# Nanobody variants against a putative pre-16S rRNA nuclease

The target is a putative bacterial pre-16S rRNA nuclease.

Target sequence: MTILGLDIGIKRTGVAISNEISSLCTPLDYISSKDNFLEKISKIIEDKKVEKIIIGLPKLLSGREGERAKYSRSISNLIKSKHKTIKVIMWDERLTTKQAEKYLKELDSNKRKIKDKIDSASAVLILENYLVSKGNL

Starting nanobody, numbered sequentially: QVQLVESGGGLVQPGRSLRLSCAASGYTFRFLSMAWYRQAPGKQRELVASIFSGEGILYADSVKGRFTISRDNGKNTVYLQMNSLKPEDTAVYYCNVMGRDYWGQGTQVTVSS

Predicted starting complex, target first:
Amino acid sequence: MTILGLDIGIKRTGVAISNEISSLCTPLDYISSKDNFLEKISKIIEDKKVEKIIIGLPKLLSGREGERAKYSRSISNLIKSKHKTIKVIMWDERLTTKQAEKYLKELDSNKRKIKDKIDSASAVLILENYLVSKGNL
Amino acid sequence: QVQLVESGGGLVQPGRSLRLSCAASGYTFRFLSMAWYRQAPGKQRELVASIFSGEGILYADSVKGRFTISRDNGKNTVYLQMNSLKPEDTAVYYCNVMGRDYWGQGTQVTVSS
């Protein structure tokens, strides 16, 4: 099955996609939050025949959900409402290995040095960590 | 577990080329997105290039057009071809699985006349 990974941000959403056997991950262009966000997601879903979506859930270290996590959940609900056959999974980023947590922090510190592509790299990380957790990798 | 060994570093003159190799062990290599990093003395480790398990490659602006990352899944190896080397490229180079915080010894690259 083709699986979509999303790293939802306030201004930009990173996008990654799996192959049809859920084993290889490719970054796609990020999507701006300003215009036609759901329309662009829906086009990817239709064009790539996406069957499952993994959305990163950025929780605070305390385990509480901040405003970004609430926003991500609201996007999940909108996608489910529009695409009733698609399974949407909120992936708690704290459940990733300590290795993944460190990479996400280093990725943030490097954003000024690596323009425009880094948001989709984080979506690849989310998607790959989900696939590893399922024991298929 | 994927274990990684970097090699191919050395001392070269500016303008020359080097090819770094990252040998991986483990059956899951082809399913992992990989990256090269570098760390110069007194500086933070920085991302140089990434190659995703599917399609896609990412380069730092400072190396774009000069460095090429590639992979050979049949040999479980990631490569970094470094052309037109500059003194600013002097660093210890590390390969790693994207998102992994375990680091090997790296391989030293020194660009000096």

All structures and binding outcomes here are model predictions, and experiments might show something different.

## L32G

Binder Leu32, in CDR1, only grazes target Glu128. Introduced into the binder, L32G gives a lower predicted affinity, so the parent sequence stands. Glycine still grazes Glu128. The binder gains contacts with target Tyr103 and Glu106 but loses those from Phe31 to target Leu24, Glu46 to target Lys113 and Leu47 to target Ile114. The leucine may help by shaping CDR1.

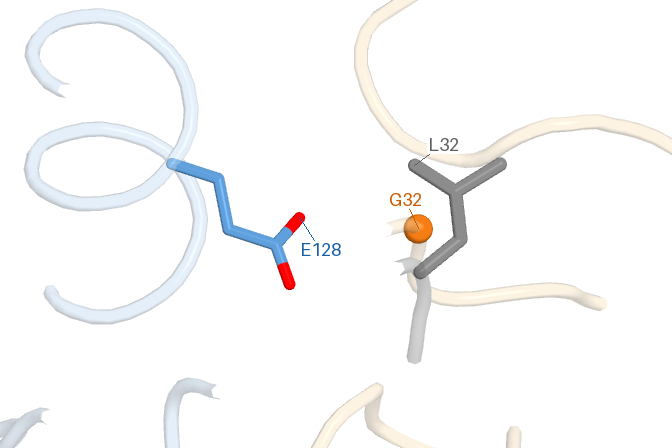
L32G near target Glu128, with the old side chain in gray, the new one in orange and target residues in blue. Dashes in these pictures mark polar contacts in a single prediction; some don't hold up in repeat predictions, and the text doesn't count them.

## F31L+F52L

Binder Phe31 (CDR1) rests against target Ser23, Leu24 and Leu137, and Phe52 (CDR2) against target Pro27, Ala121 and Val124. The predicted binding call for F31L+F52L is a large loss. No reliable pose emerges. Leucine stays hydrophobic but probably cannot replace a broad, flat ring at one or both sites.

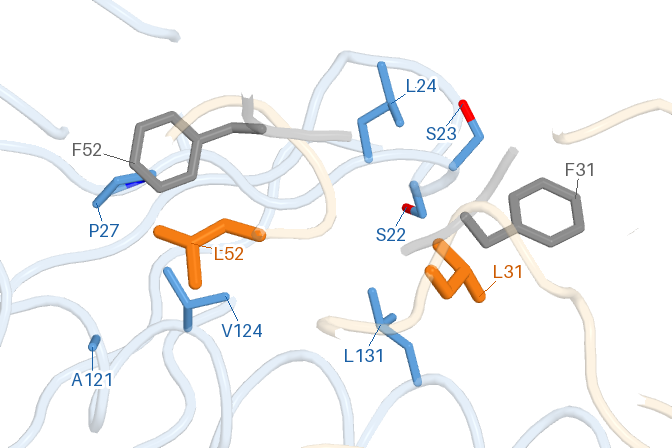
F31L+F52L beside target Ser23, Leu24, Pro27, Ala121 and Val124.

## L58Q+D101E

Binder Leu58 (CDR2) lies against target Ile114 and Lys117, and Asp101 (CDR3) against target Gln99 and Lys102. Predicted affinity for L58Q+D101E is greatly diminished versus the parent sequence. The pose shifts: Gln58 meets target Ile118, while Glu101 only brushes target Gln99 and Tyr103. Binder Glu46 loses its salt bridge, and Leu47 and Met98 lose their packing. Either the added polarity or the longer acid could be responsible.

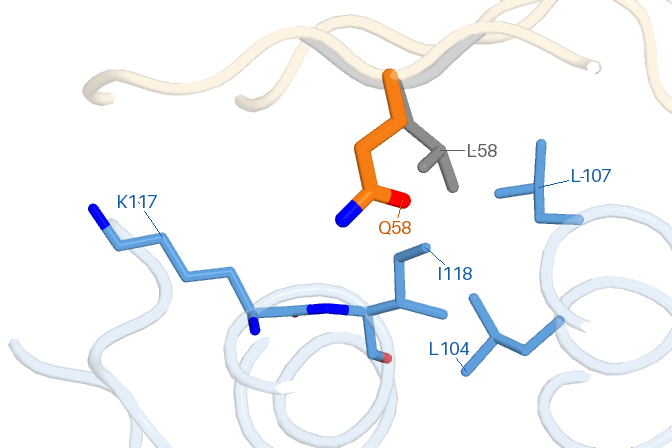
L58Q near target Leu107, Lys117 and Ile118, with the old binder laid onto the new pose.

## T28L+R100I

Binder Thr28 (CDR1) has no lasting target contact, while Arg100 (CDR3) leans on target Gln99. The modelled interface after T28L+R100I is plausibly much less stable. The binder has no dependable placement. Isoleucine may suit the polar glutamine poorly, though the leucine could also disturb CDR1.

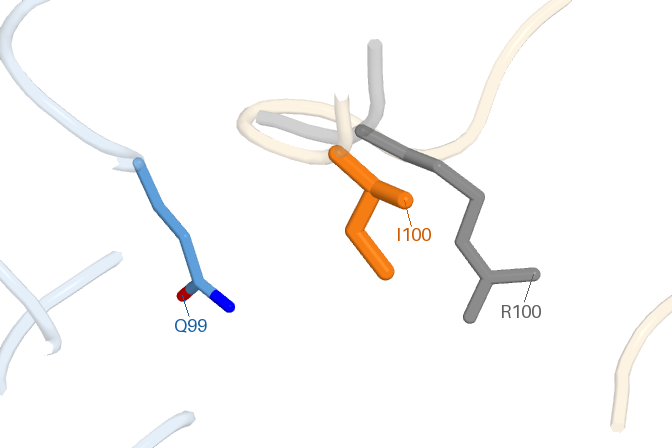
R100I beside target Gln99.

## G54H

Binder Gly54, in CDR2, makes a backbone-to-backbone hydrogen bond with Cys25 on a target strand. With the parent sequence as the baseline, G54H sharply lowers predicted affinity. No credible complex results. This close approach probably needs glycine's small size or its backbone freedom.

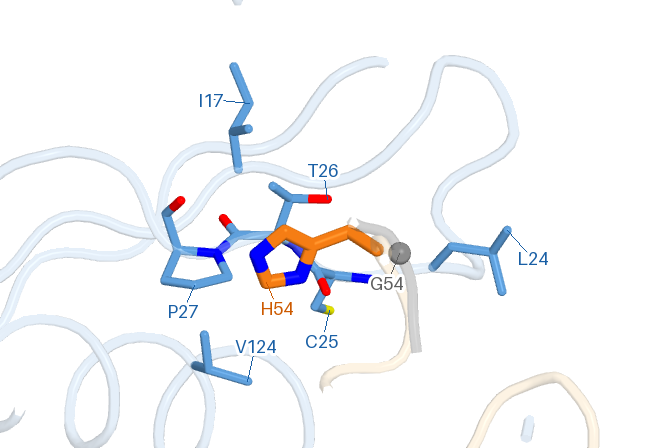
G54H near target Leu24, Cys25, Thr26 and Pro27, with the variant laid onto the earlier pose.

## R30W+R100N

Binder Arg30 (CDR1) skims target Leu24, and Arg100 contacts target Gln99. Introduced into the binder, R30W+R100N severely compromises predicted affinity. The pose is unresolved. Both variants that replace Arg100 fare badly, suggesting that its length or charge matters, but neither isolates it.

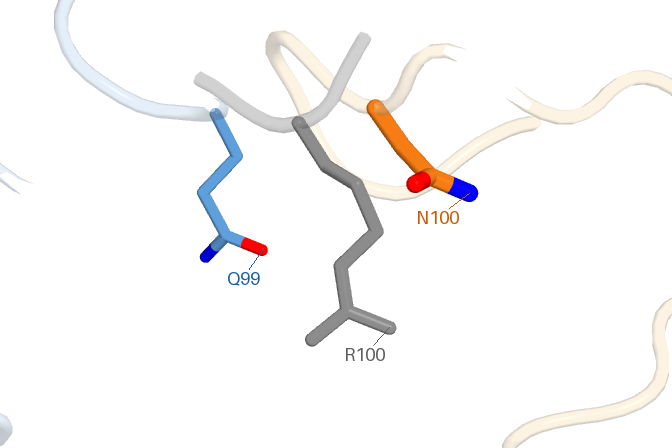
R100N beside target Gln99.

## M98V+G99L

In CDR3, binder Met98 sits against target Tyr103, and Gly99 shares a backbone hydrogen bond with target Ala100. The predicted binding call for M98V+G99L is a gain, and this variant becomes the parent sequence.

In a shifted pose, Val98 touches target Tyr103 and Leu125, and Leu99 reaches target Leu125, Glu128 and Asn129. Binder Leu32 now meets target Val132, Tyr37 hydrogen-bonds to target Gln99, and Leu47 moves onto target Tyr103. Binder contacts from Glu46, Leu47 and Leu58 to target Lys113, Ile114 and Lys117, respectively, disappear. Burying helical surface around Leu125 probably outweighs these losses, though the credit belongs to the pair.

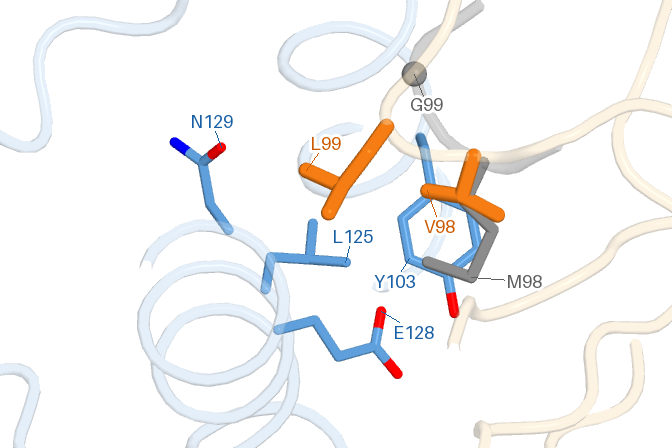
M98V+G99L among target Tyr103, Leu125, Glu128 and Asn129, with the old binder laid onto the new pose.

## V98L

Binder Val98 nestles against target Tyr103 and Leu125. Predicted affinity for V98L falls far below that of the parent sequence. The pose moves, leaving Leu98 with only a faint touch on Leu125. Binder Trp103 gains target Tyr103, but the contacts just acquired by Leu32, Tyr37 and Leu47 vanish. The longer side chain seems to fit this site poorly.

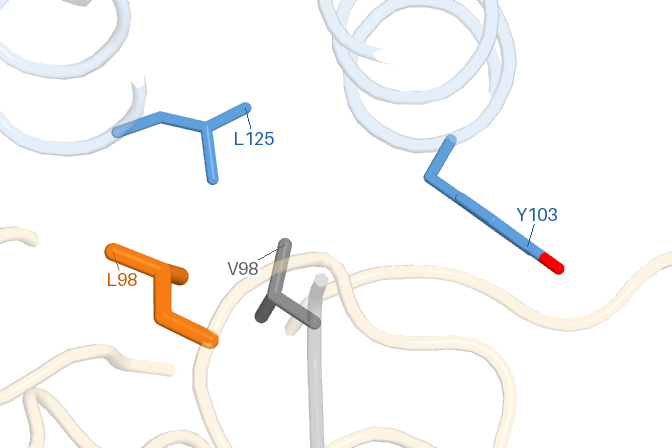
V98L beside target Tyr103 and Leu125.

## F31G+L99Y

Binder Phe31 covers target Ser23, Leu24 and Leu137, while Leu99 contacts target Leu125, Glu128 and Asn129. The interface after F31G+L99Y is predicted to be far less stable. Gly31 merely skims its surroundings. Tyr99 keeps Asn129 and makes a backbone hydrogen bond to target Thr97, but leaves Leu125. Binder Val98 gains a backbone bond with target Ala100, and Leu32 loses target Val132. The added hydrogen bonds apparently cannot repay the lost hydrophobic packing.

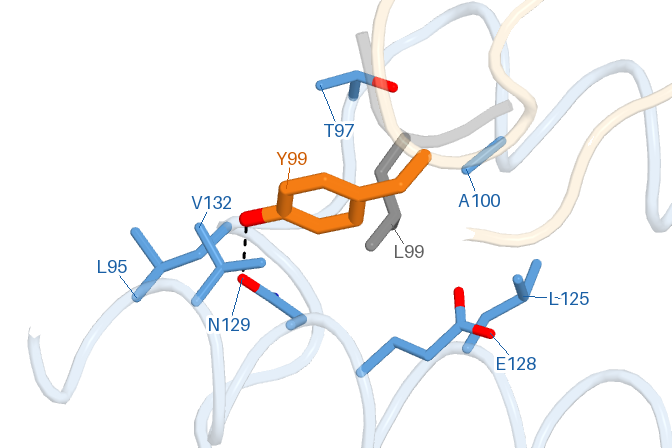
L99Y near target Thr97, Leu125, Glu128 and Asn129.

## S53N+Y59A

In CDR2, binder Ser53 touches target Leu24 and hydrogen-bonds to the target's Cys25 backbone and Glu128, while Tyr59 grazes target Ile114. Relative to the parent sequence, S53N+Y59A steeply lowers predicted affinity. No trustworthy pose is found. Asparagine may be too large for serine's bonding geometry, although alanine could also weaken the binder's own packing.

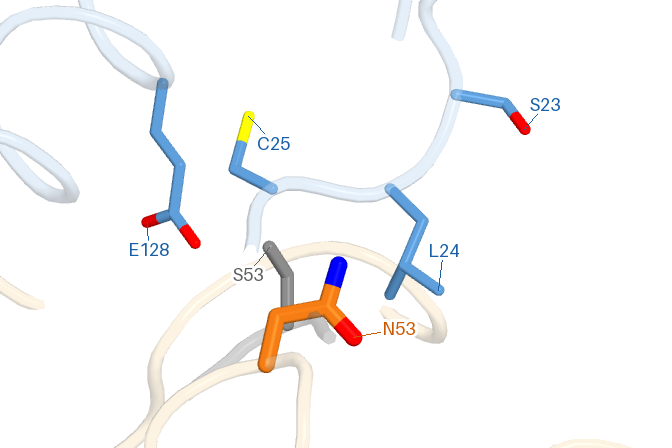
S53N among target Ser23, Leu24, Cys25 and Glu128.

## Y59M

Binder Tyr59 lies at the interface edge, just reaching target Ile114. Introduced into the binder, Y59M improves predicted affinity and is carried into the parent sequence. Methionine touches Ile114 just as lightly, so the contacts do not explain the gain.

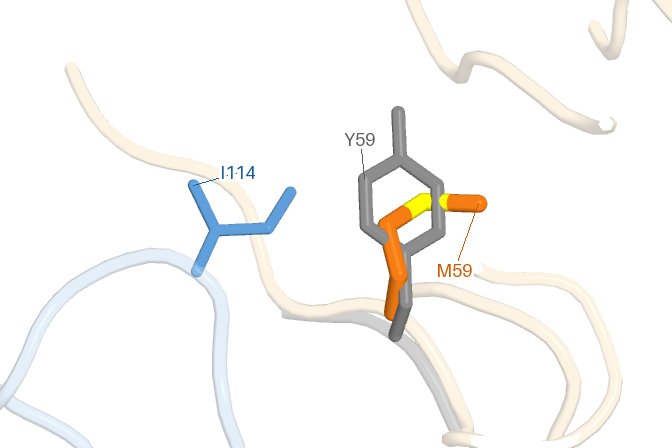
Y59M near target Ile114.

## S50K+F52W

Binder Ser50 (CDR2) contacts and hydrogen-bonds to target Tyr103, and Phe52 lies on target Pro27, Ala121 and Val124. The computed binding call for S50K+F52W is a large loss. The variant finds no settled pose. Both side chains grow, so crowding is plausible, and lysine may also bury a charge.

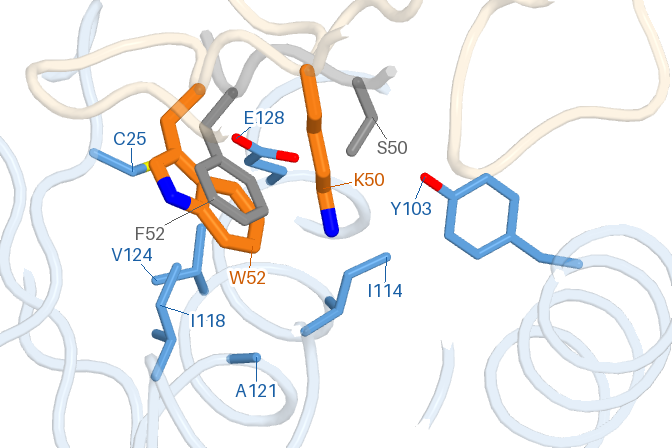
S50K+F52W near target Tyr103, Ala121 and Val124.

## S53I+D101Y

Binder Ser53 bonds to target Cys25 and Glu128, and Asp101 now rests on target Thr97 and Gln99. Predicted affinity for S53I+D101Y drops well below that of the parent sequence. Its placement is uncertain. Isoleucine lacks the hydroxyl, which probably matters, but tyrosine's bulk may contribute.

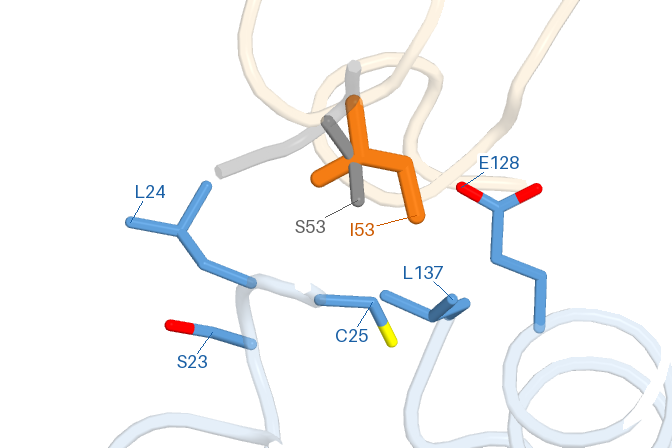
S53I among target Leu24, Cys25 and Glu128.

## S53L+N96H

Binder Ser53 links target Cys25 and Glu128, while Asn96 (CDR3) only brushes target Gln99. The modelled interface after S53L+N96H is plausibly far less stable. No convincing pose appears. Polar and nonpolar replacements of Ser53 fare alike, suggesting a tight site, though each comes with another mutation.

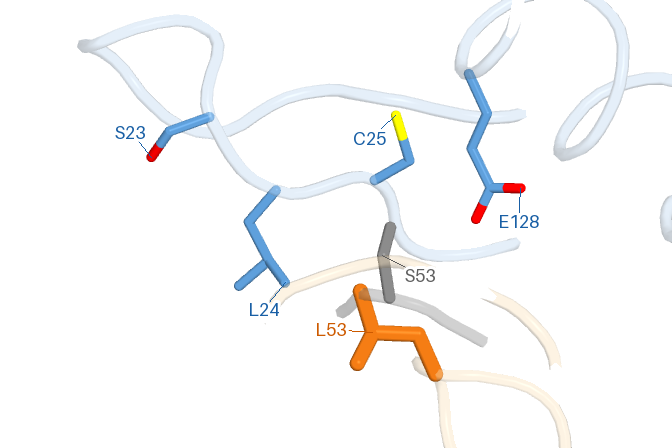
S53L among target Leu24, Cys25 and Glu128.

## F52I

Binder Phe52 spans target Pro27, Ala121 and Val124. Against the parent baseline, F52I greatly lowers predicted affinity. The complex cannot be placed reliably. This lone mutation shows that hydrophobicity is not enough here. Together with the leucine and tryptophan variants, it suggests a site matched to the phenyl ring's size and shape.

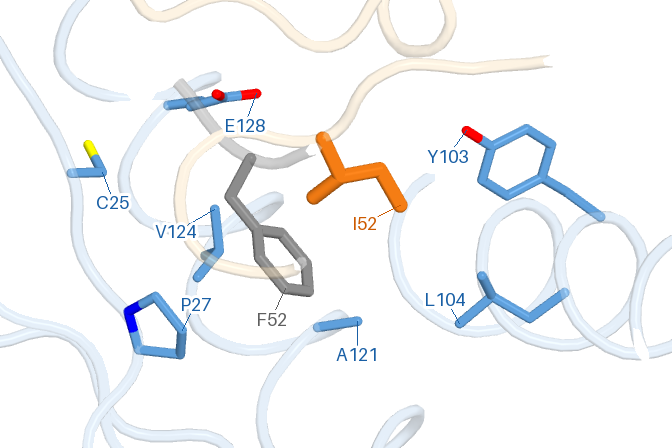
F52I near target Pro27, Ala121 and Val124.

## S33N+V98I

Binder Ser33 (CDR1) hydrogen-bonds to target Glu128 through side chain and backbone, and Val98 contacts target Ala100, Tyr103 and Leu125. Introduced into the binder, S33N+V98I leaves predicted affinity badly compromised. No well-defined pose remains. Asparagine may upset the Glu128 bonds, and isoleucine, like leucine, may be too large at position 98.

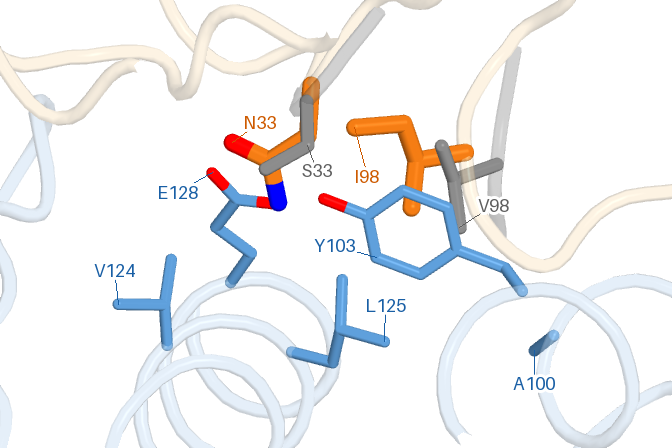
S33N+V98I near target Tyr103, Leu125 and Glu128, with the variant laid onto the earlier pose.

## The resulting design

The best design is Y59M+M98V+G99L, with a confidently modelled interface and predicted binding far better than the starting nanobody's.

Final sequence: QVQLVESGGGLVQPGRSLRLSCAASGYTFRFLSMAWYRQAPGKQRELVASIFSGEGILMADSVKGRFTISRDNGKNTVYLQMNSLKPEDTAVYYCNVVLRDYWGQGTQVTVSS

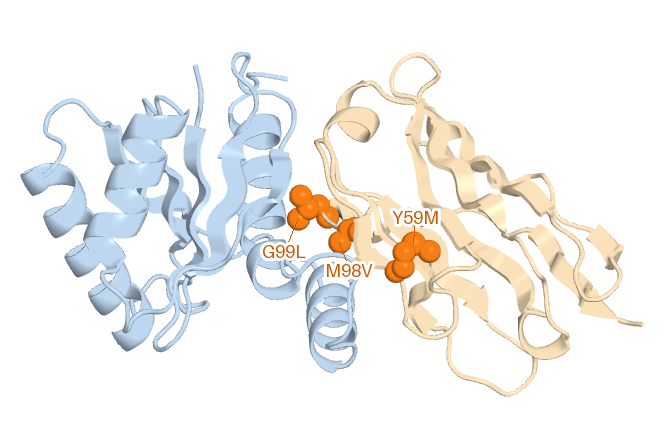
The final complex, with the target in pale blue, the binder in pale orange and side chains that differ from the start as orange spheres.

## What this target wants

The predictions favor a CDR2 held close to the target strand, with binder Gly54 bonding to target Cys25 and Phe52 covering target Pro27, Ala121 and Val124. Small hydroxyl side chains appear to suit the polar partners: binder Ser33 and Ser53 for target Glu128, and Ser50 for target Tyr103.

On the target helices, they favor compact binder Val98 with Leu99 around target Leu125, supported by Leu32 on target Val132, Leu47 on target Tyr103 and Leu107, and Tyr37 bonding to target Gln99. Binder Phe31 covers the target's Leu24 loop. Methionine is preferred at binder position 59, for unclear reasons.

On the binder, the predictions argue against glycine at 32, histidine at 54, isoleucine at 52 and leucine at 98. Paired mutations suggest, less firmly, avoiding larger residues in place of these serines and keeping Phe31, Arg100 and Asp101.